User: The target is a type 11 methyltransferase from Actinomycetes, or possibly one domain of it.

Target sequence: MDASTEELRDAHDVLSEFYATHLAGVLDTMPVERAMLNLFAELTLTVGTEVADVGCGTGRLLPYLADRGLTPRGVDLSPKMIEVAEREHPGFPYAVADLRDLPFDDATLAGVVCWFSLIFLAPPARTPAFTELARVLKPGGYLVTAFKHGDGTRRRTGRSNSLGVDFDRYWLSPEEMTARFTQAGLSPVFQGHVPPEENDPPYGYMLVRRITG

Starting minibinder: MSEQEKILEIFVKKLKELKEEVKKSDPEKGLYVIFQNPKGTKVKPGLWEGDADFDEVLELAKKNFGDEPFTLDVFITKSEEEAEKFRPLFEEE

The predicted pose of the binder on its target:
């Protein structure tokens, strides 16, 4: 495991209990994100029910996806996040995994969710990660992702609530995301854009489909 | 109904739901929609107003793209001007 990946894992290990507390119930207040997940679920059900939340963190999306008729499981780089997810949302399968080496066979998932989890990919890790996401999807399967809009510029997160952790994140360019998905054989079908406002950061949403041939 | 038409039907249904949720959050916001194909042809119907249905969306898509695939770019915004301004620009922090 390279030093950048170790740092990311270690930072999220420290943040796991904080996120369990502070992300509980957040989806109820986010109608745009619910709408994007609903679109993903309805389209994915035309392909199958097996889905993975890649970078699942505390597991907070798994019950929502299951309520939409999917059969979700979670993976995260952080063992402490997985421990929290098993505690907070028992009854779903979880695994510790690097996004660049997912514990799924080729073409087994009908869908993949990357909910603010791609923003941690440093440029050298992006090609392997996008290839891996495409590999695990069935032909015709769907991937939905939420991310912060930007130009790809690295951000170094300051300390969070006296926990003293720093790590890199990237405000991702929709143009780069489109190019990388396309190169991996995932064709964009829907893009959502939430422009910046006084109290809100810019958000992007993409739904892509694995091409069949 | 073809696979493409079935997917479009799902899109229209979900866009209506998204519009309702956005309006609950902020009545001044709506959906600014752009249809785009891989060749870069764009059709800008503007803010999604009223109760456009599947037949209207399908007719628009057929007129401008024929049977070619297209994507939807949806901006959640108060105006066309805000959507167009954001489209080429990104904030840095």
């Amino acid at each position: 495991m390279d030093a950048s990946t170790e740092e990311l894992r270690d930072a999220h290990d420290v943040l796991s209990e904080f996120y369990a507390t502070h992300l509980a119930g957040v989806l109820d207040t986010m109608p745009v994100e619910r709408a994007m997940l609903n679109l993903f679920a309805e389209l994915t059900l035309t392909v199958g029910t097996e889905v993975a939340d890649v970078g699942c963190g505390t597991g907070r999306l798994l019950p929502y996806l299951a309520d939409r008729g999917l059969t979700p499981r979670g993976v995260d780089l952080s063992p402490k996040m997985i421990e929290v997810a098993e505690r907070e949302h028992p009854g779903f399968p979880y695994a510790v995994a690097d996004l660049r080496d997912l514990p799924f066979d080729d073409a087994t998932l009908a869908g993949v969710v990357c909910w603010f989890s791609l923003i941690f990919l440093a440029p050298p890790a992006r090609t392997p990660a996008f290839t891996e996401l495409a590999r695990v999807l069935k032909p015709g399967g769907y991937l939905v992702t939420a991310f912060k809009h930007g130009d790809g510029t690295r951000r170094r997160t300051g300390r969070s609530n006296s926990l003293g952790v720093d790590f890199d994140r990237y405000w991702l360019s929709p143009e780069e995301m489109t190019a990388r998905f396309t190169q991996a054989g995932l064709s964009p079908v829907f893009q959502g854009h939430v422009p910046p406002e006084e109290n809100d950061p810019p958000y992007g949403y993409m739904l892509v489909r694995r091409i069949t041939g | 109904m073809s696979e493409q038409e079935k997917i479009l039907e799902i899109f229209v249904k979900k866009l209506k739901e998204l519009k309702e949720e956005v309006k609950k959050s902020d009545p001044e916001k709506g959906l600014y929609v752009i249809f785009q194909n891989p060749k870069g042809t764009k059709v800008k119907p503007g803010l999604w107003e009223g109760d456009a249905d599947f037949d209207e969306v399908l007719e628009l898509a057929k007129k401008n793209f024929g049977d070619e695939p297209f994507t939807l770019d949806v901006f959640i915004t108060k105006s066309e001007e805000e959507a167009e301004k954001f489209r080429p620009l990104f904030e840095e922090e």

Where is the site?

Expert: The binder's first helix lies against a helical target surface including Ala35, Leu39 and Glu42. Its third strand pairs with the target's backbone at Gln191 and His193, beside Phe190. All structures and outcomes here are computed predictions about the interface, not measurements.

User: Which direction does binding move with the mutation K14Y?

Expert: Nowhere; predicted binding stays about flat. Binder Tyr14 trades a salt bridge with target Glu42 for a hydrogen bond and adds contact with Asn38, perhaps an even exchange. The starting design remains the running best.

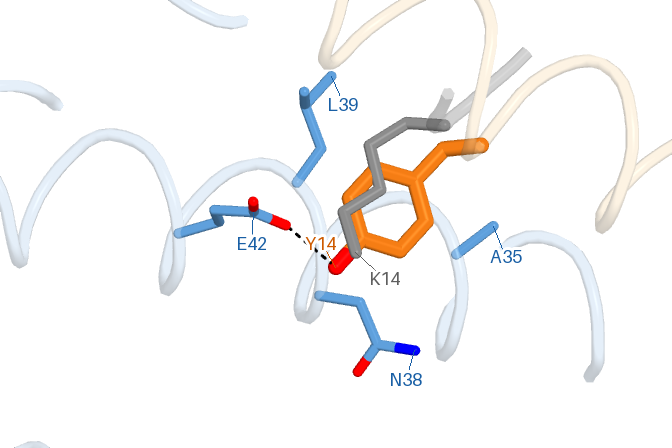
K14Y, with the old side chain gray, the new one orange, and target Ala35, Asn38, Leu39 and Glu42 blue. In every panel, a dashed line is a polar contact in that particular model; only those that persist from model to model count as bonds in the text.

User: What happens to binding when the binder carries F11I, K14I and L72A?

Expert: Predicted binding improves, making this the running best. Binder residue 11 shifts from target Leu39 and Val189 to Phe190. Ile14 gives up the salt bridge and rests against target Ala35, Asn38 and Leu39, while Ala72 adds a backbone hydrogen bond to target Val189. Compact nonpolar side chains may fit more closely, though no mutation can be credited alone.

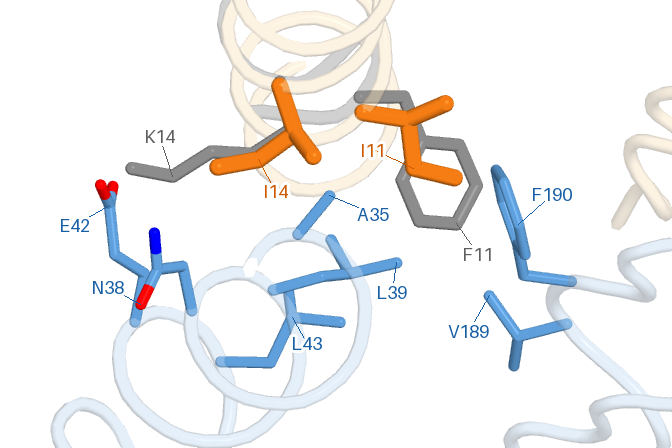
K14I and F11I near target Ala35, Asn38, Leu39 and Phe190.

User: Determine whether binding rises after E21R, F70Y and V74F.

Expert: No, it is predicted to fall. Binder Arg21 replaces a salt bridge to target Arg34 with a like charge, a plausible penalty. Phe74 reaches more target residues, including Val32 and Met36, while position 70 stays peripheral. Their separate effects are unknown.

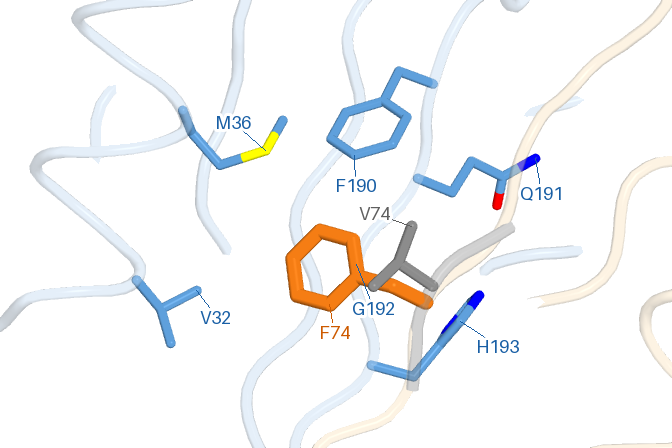
V74F near target Val32, Met36 and Phe190.

User: I'm curious whether L15T, F70R and E82K leave the target bound more firmly than the running best does.

Expert: No, far less firmly in the prediction, and the binder shifts position. Its residues 11 and 15 both lose target Phe190, Lys82 lets go of target Pro195, and Arg70 stays marginal. Losing nonpolar cover over Phe190 may contribute.

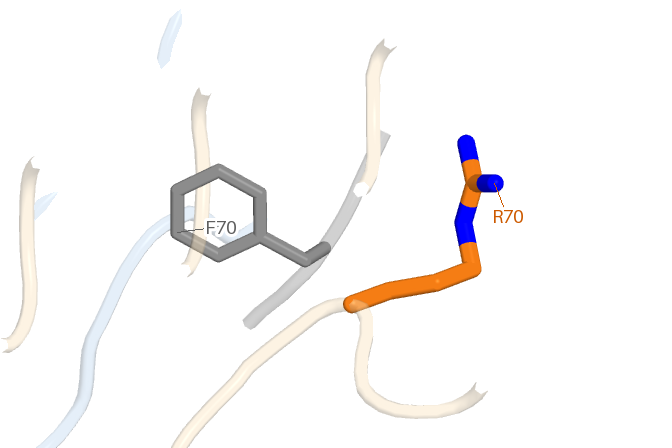
F70R, with no target residue close enough to draw.

User: Does I10V leave binding unchanged?

Expert: Yes, essentially unchanged as modelled. Binder Val10 still meets target Glu42 and Leu43, so isoleucine's extra carbon seems dispensable. The mutation is not kept.

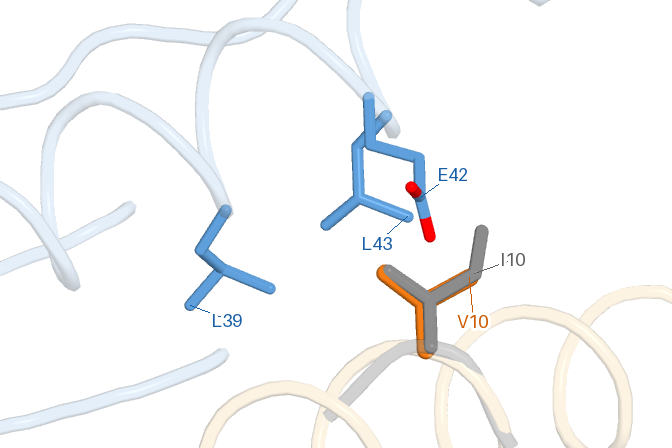
I10V near target Leu39, Glu42 and Leu43.

User: Which way does binding move with Q4E, L18F and D73G?

Expert: Downward, by prediction. Binder Glu4 loses a faint contact with target Arg209, Phe18 adds target Pro31, and Gly73 loses a hydrogen bond to target His193. Glycine may loosen the strand, or phenylalanine may fit awkwardly; this round cannot distinguish them.

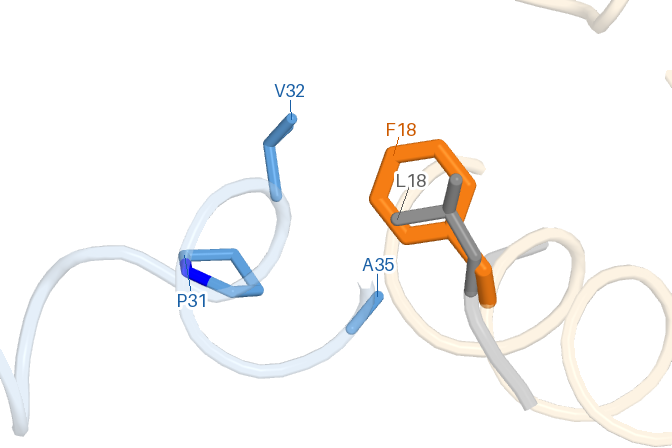
L18F near target Pro31, Val32 and Ala35.

User: What happens to binding with L15Q?

Expert: Predicted binding deteriorates. Binder Leu15 leans on target Phe190, whereas glutamine finds no lasting partner. Threonine loses the same contact, suggesting that the aromatic ring needs a nonpolar neighbour here.

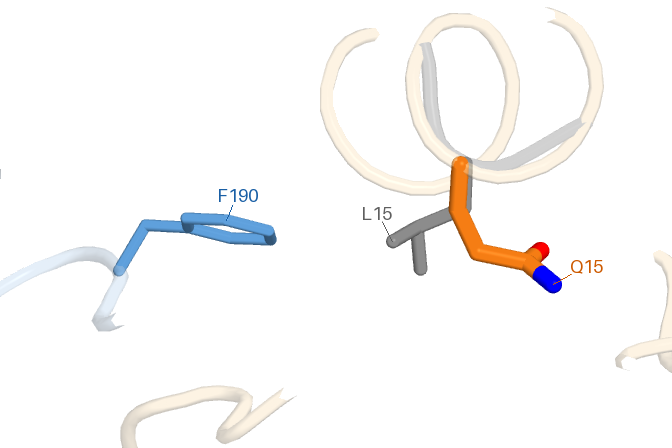
L15Q beside target Phe190.

User: Determine whether binding rises after D73R.

Expert: No, computed binding stays flat, so the running best stands. The binder loses its side-chain hydrogen bond to target His193, and its Phe86 loses target Pro195 and Pro196, apparently at little cost.

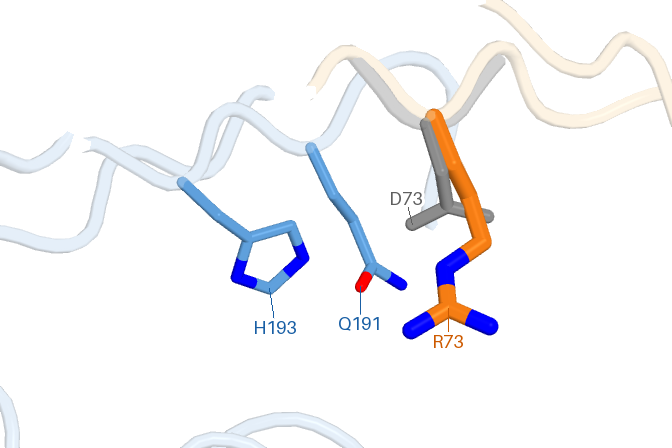
D73R near target Gln191 and His193.

User: Does E3Y hold the target more firmly than the running best does?

Expert: No, about as firmly in the model, and it is not kept. Binder Tyr3 swaps a salt bridge with target Arg209 for packing against it, plus hydrogen bonds to target Thr46 and Tyr142. These may balance out.

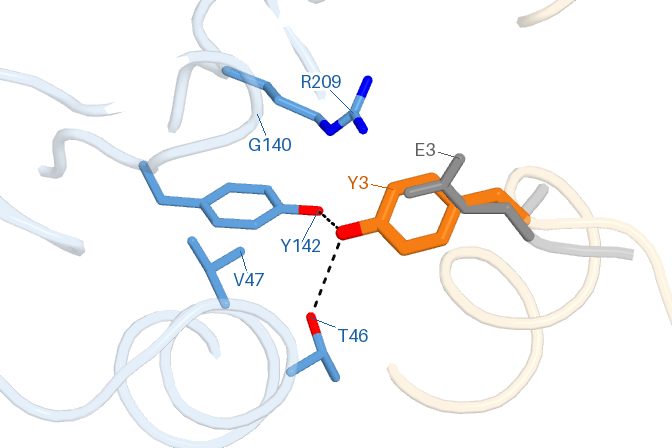
E3Y near target Thr46, Tyr142 and Arg209.

User: Do I10V, E21D and V22L leave binding unchanged?

Expert: No, predicted binding goes up, and all three join the running best. Binder Val10 keeps its contacts, Asp21 preserves the salt bridge to target Arg34, and Leu22 grazes target Pro31. Binder Ile11 and Leu18 gain target Leu39 and Pro31, respectively. Since I10V alone is neutral, the other mutations or the combination may seat the helix better.

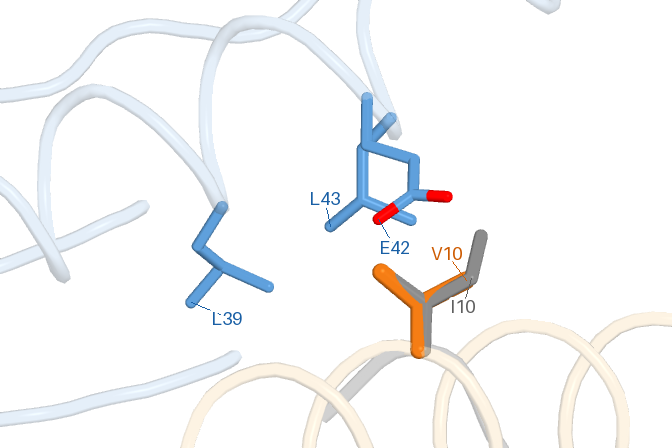
I10V beside target Leu39, Glu42 and Leu43.

User: Which direction does binding move with T71V?

Expert: Nowhere much in the prediction, so threonine stays. Binder Val71 still touches target Pro188 but cannot hydrogen bond to its backbone through the side chain, suggesting that bond matters little.

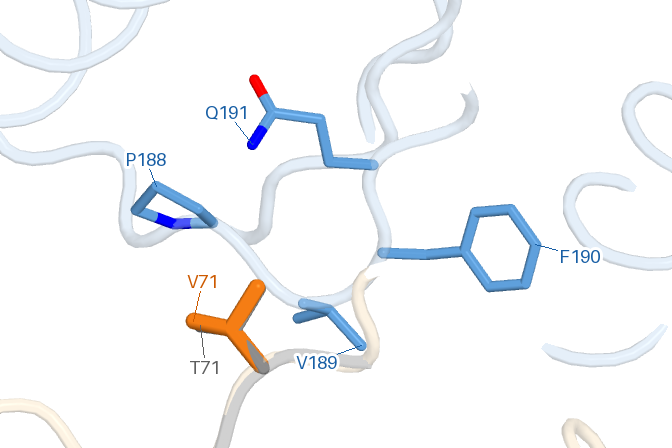
T71V near target Pro188, Val189 and Gln191.

User: What happens when the binder carries I11V, A72V and I76Y?

Expert: Binding is expected to deteriorate. All three positions retain their target partners, including Phe190 for binder residues 11 and 72, and Val32 and Val194 for residue 76. The contacts do not explain the decline.

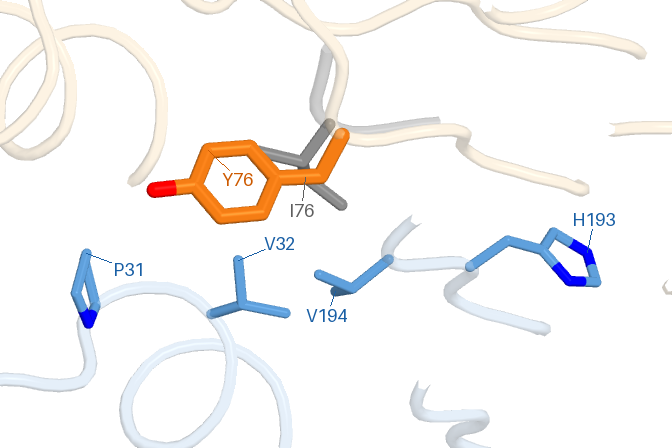
I76Y near target Val32, His193 and Val194.

User: Determine whether binding rises after D73R on the current running best.

Expert: No, predicted binding again stays flat, and aspartate remains. Here binder Asp73 only brushes target Gln191 and His193, and arginine brushes just Gln191, so little seems at stake.

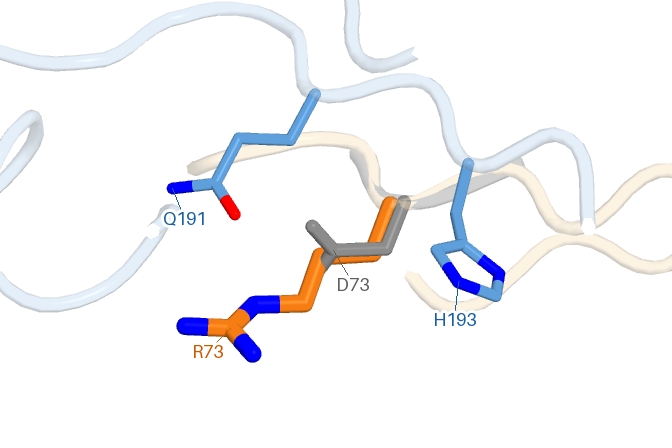
D73R beside target Gln191 and His193.

User: I wonder whether K13F leaves the target bound more firmly.

Expert: Yes, more firmly as modelled, and this becomes the running best. Binder Lys13 forms a salt bridge with target Glu42, while Phe13 has no consistent target contact. The bridge appears dispensable, but the contacts leave the gain unexplained.

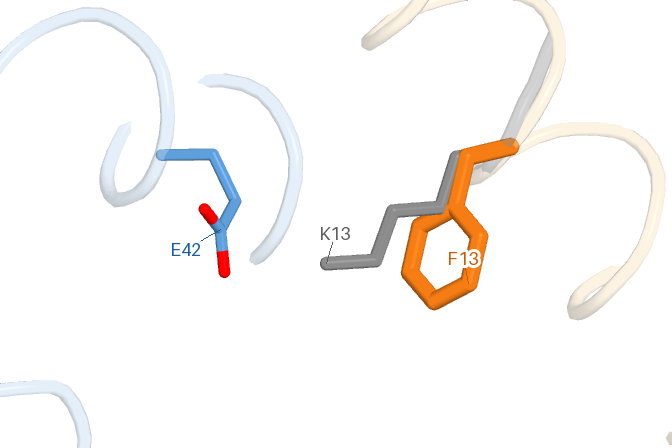
K13F near target Glu42.

User: Do I11Q, K29L and F70W leave binding unchanged?

Expert: No, predicted binding goes down sharply. Binder Gln11 hydrogen bonds to the backbone of target Val189 but loses Leu39. Leu29 forfeits the salt bridge to target Glu197, and Trp70 finds no stable partner. A polar group in a greasy patch and the lost charge pair could both contribute.

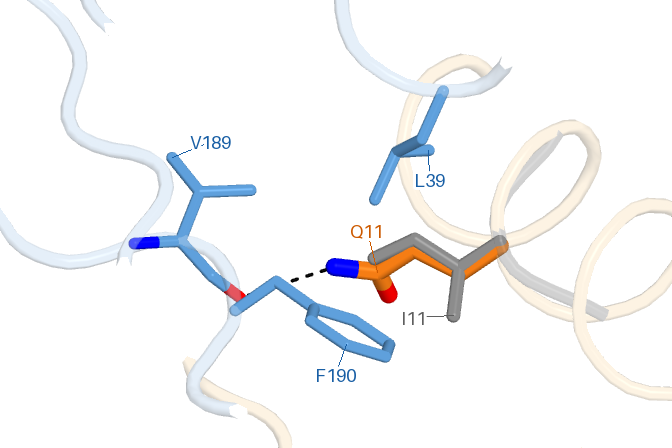
I11Q near target Leu39, Val189 and Phe190.

User: Which way does binding move with P45S, D73N and I76V?

Expert: Downward, in the model. Binder residue 45 stays off the interface, Asn73 loses a hydrogen bond to target His193, and Val76 retains target Val32 and Val194. Since D73R sheds that bond harmlessly, thinner packing by valine or an altered loop seems likelier, though neither is isolated.

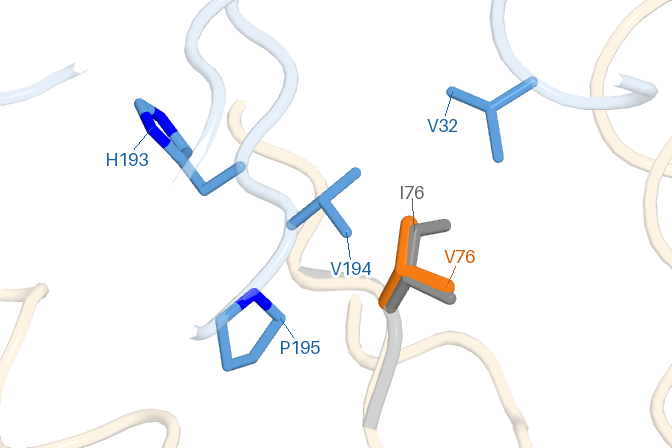
I76V near target Val32, His193 and Val194.

User: What happens to binding with V10I, K29Y and A72L?

Expert: It is predicted to weaken. Binder Tyr29 loses the salt bridge to target Glu197, and binder Asp21 loses its bridge to Arg34. Leu72 lacks the backbone bond to target Val189, as in the starting design, so leucine may be too bulky for full strand pairing. Ile10 keeps valine's contacts.

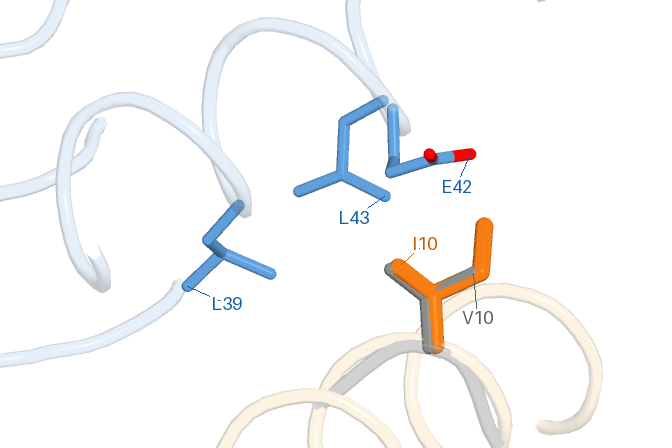
V10I near target Leu39, Glu42 and Leu43.

User: Determine whether binding rises after E82D.

Expert: No, computed binding stays level, and the mutation is not kept. Either acidic side chain on the binder merely skims target Pro195.

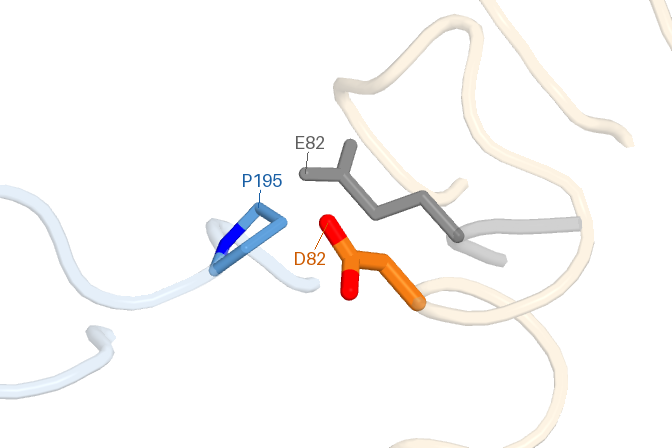
E82D near target Pro195.

User: Which design is best overall, and what does this target want?

Expert: The best carries I10V, F11I, K13F, K14I, E21D, V22L and L72A. Its predicted binding is far better than the starting design's, with a confidently modelled interface.

Final sequence: MSEQEKILEVIVFILKELKEDLKKSDPEKGLYVIFQNPKGTKVKPGLWEGDADFDEVLELAKKNFGDEPFTADVFITKSEEEAEKFRPLFEEE

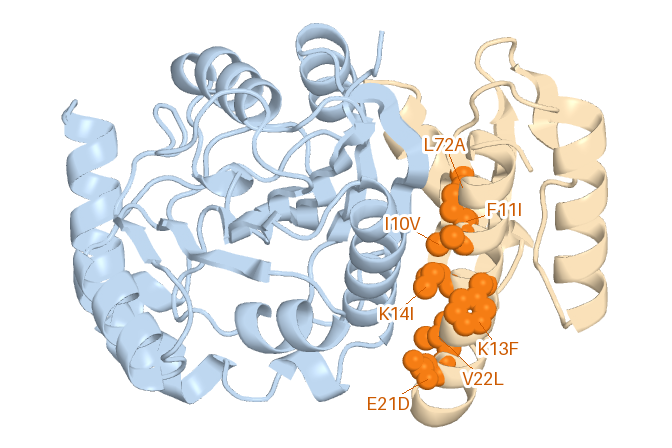
The final complex, with the target pale blue, the binder pale orange, and side chains that differ from the start as orange spheres.

The predictions favor a nonpolar helix face, with binder Ile11, Ile14, Leu15 and Leu18 covering target Val32, Ala35, Leu39 and Phe190. Valine or isoleucine serves at binder position 10, and phenylalanine beats lysine at 13.

They also favor a strand whose Ala72, Val74 and Ile76 pair with the target's backbone at Val189, Gln191 and His193. Around this core, the best design keeps an acid at 21 facing target Arg34, lysine at 29 facing target Glu197, and the never-varied Phe86 against target His149 and Pro195.

Polar side chains at binder position 15 are disfavored. With less certainty, because the mutations come in groups, the predictions also argue against a polar residue at 11, a positive charge at 21, losing Lys29, enlarging Ala72 and resizing Ile76.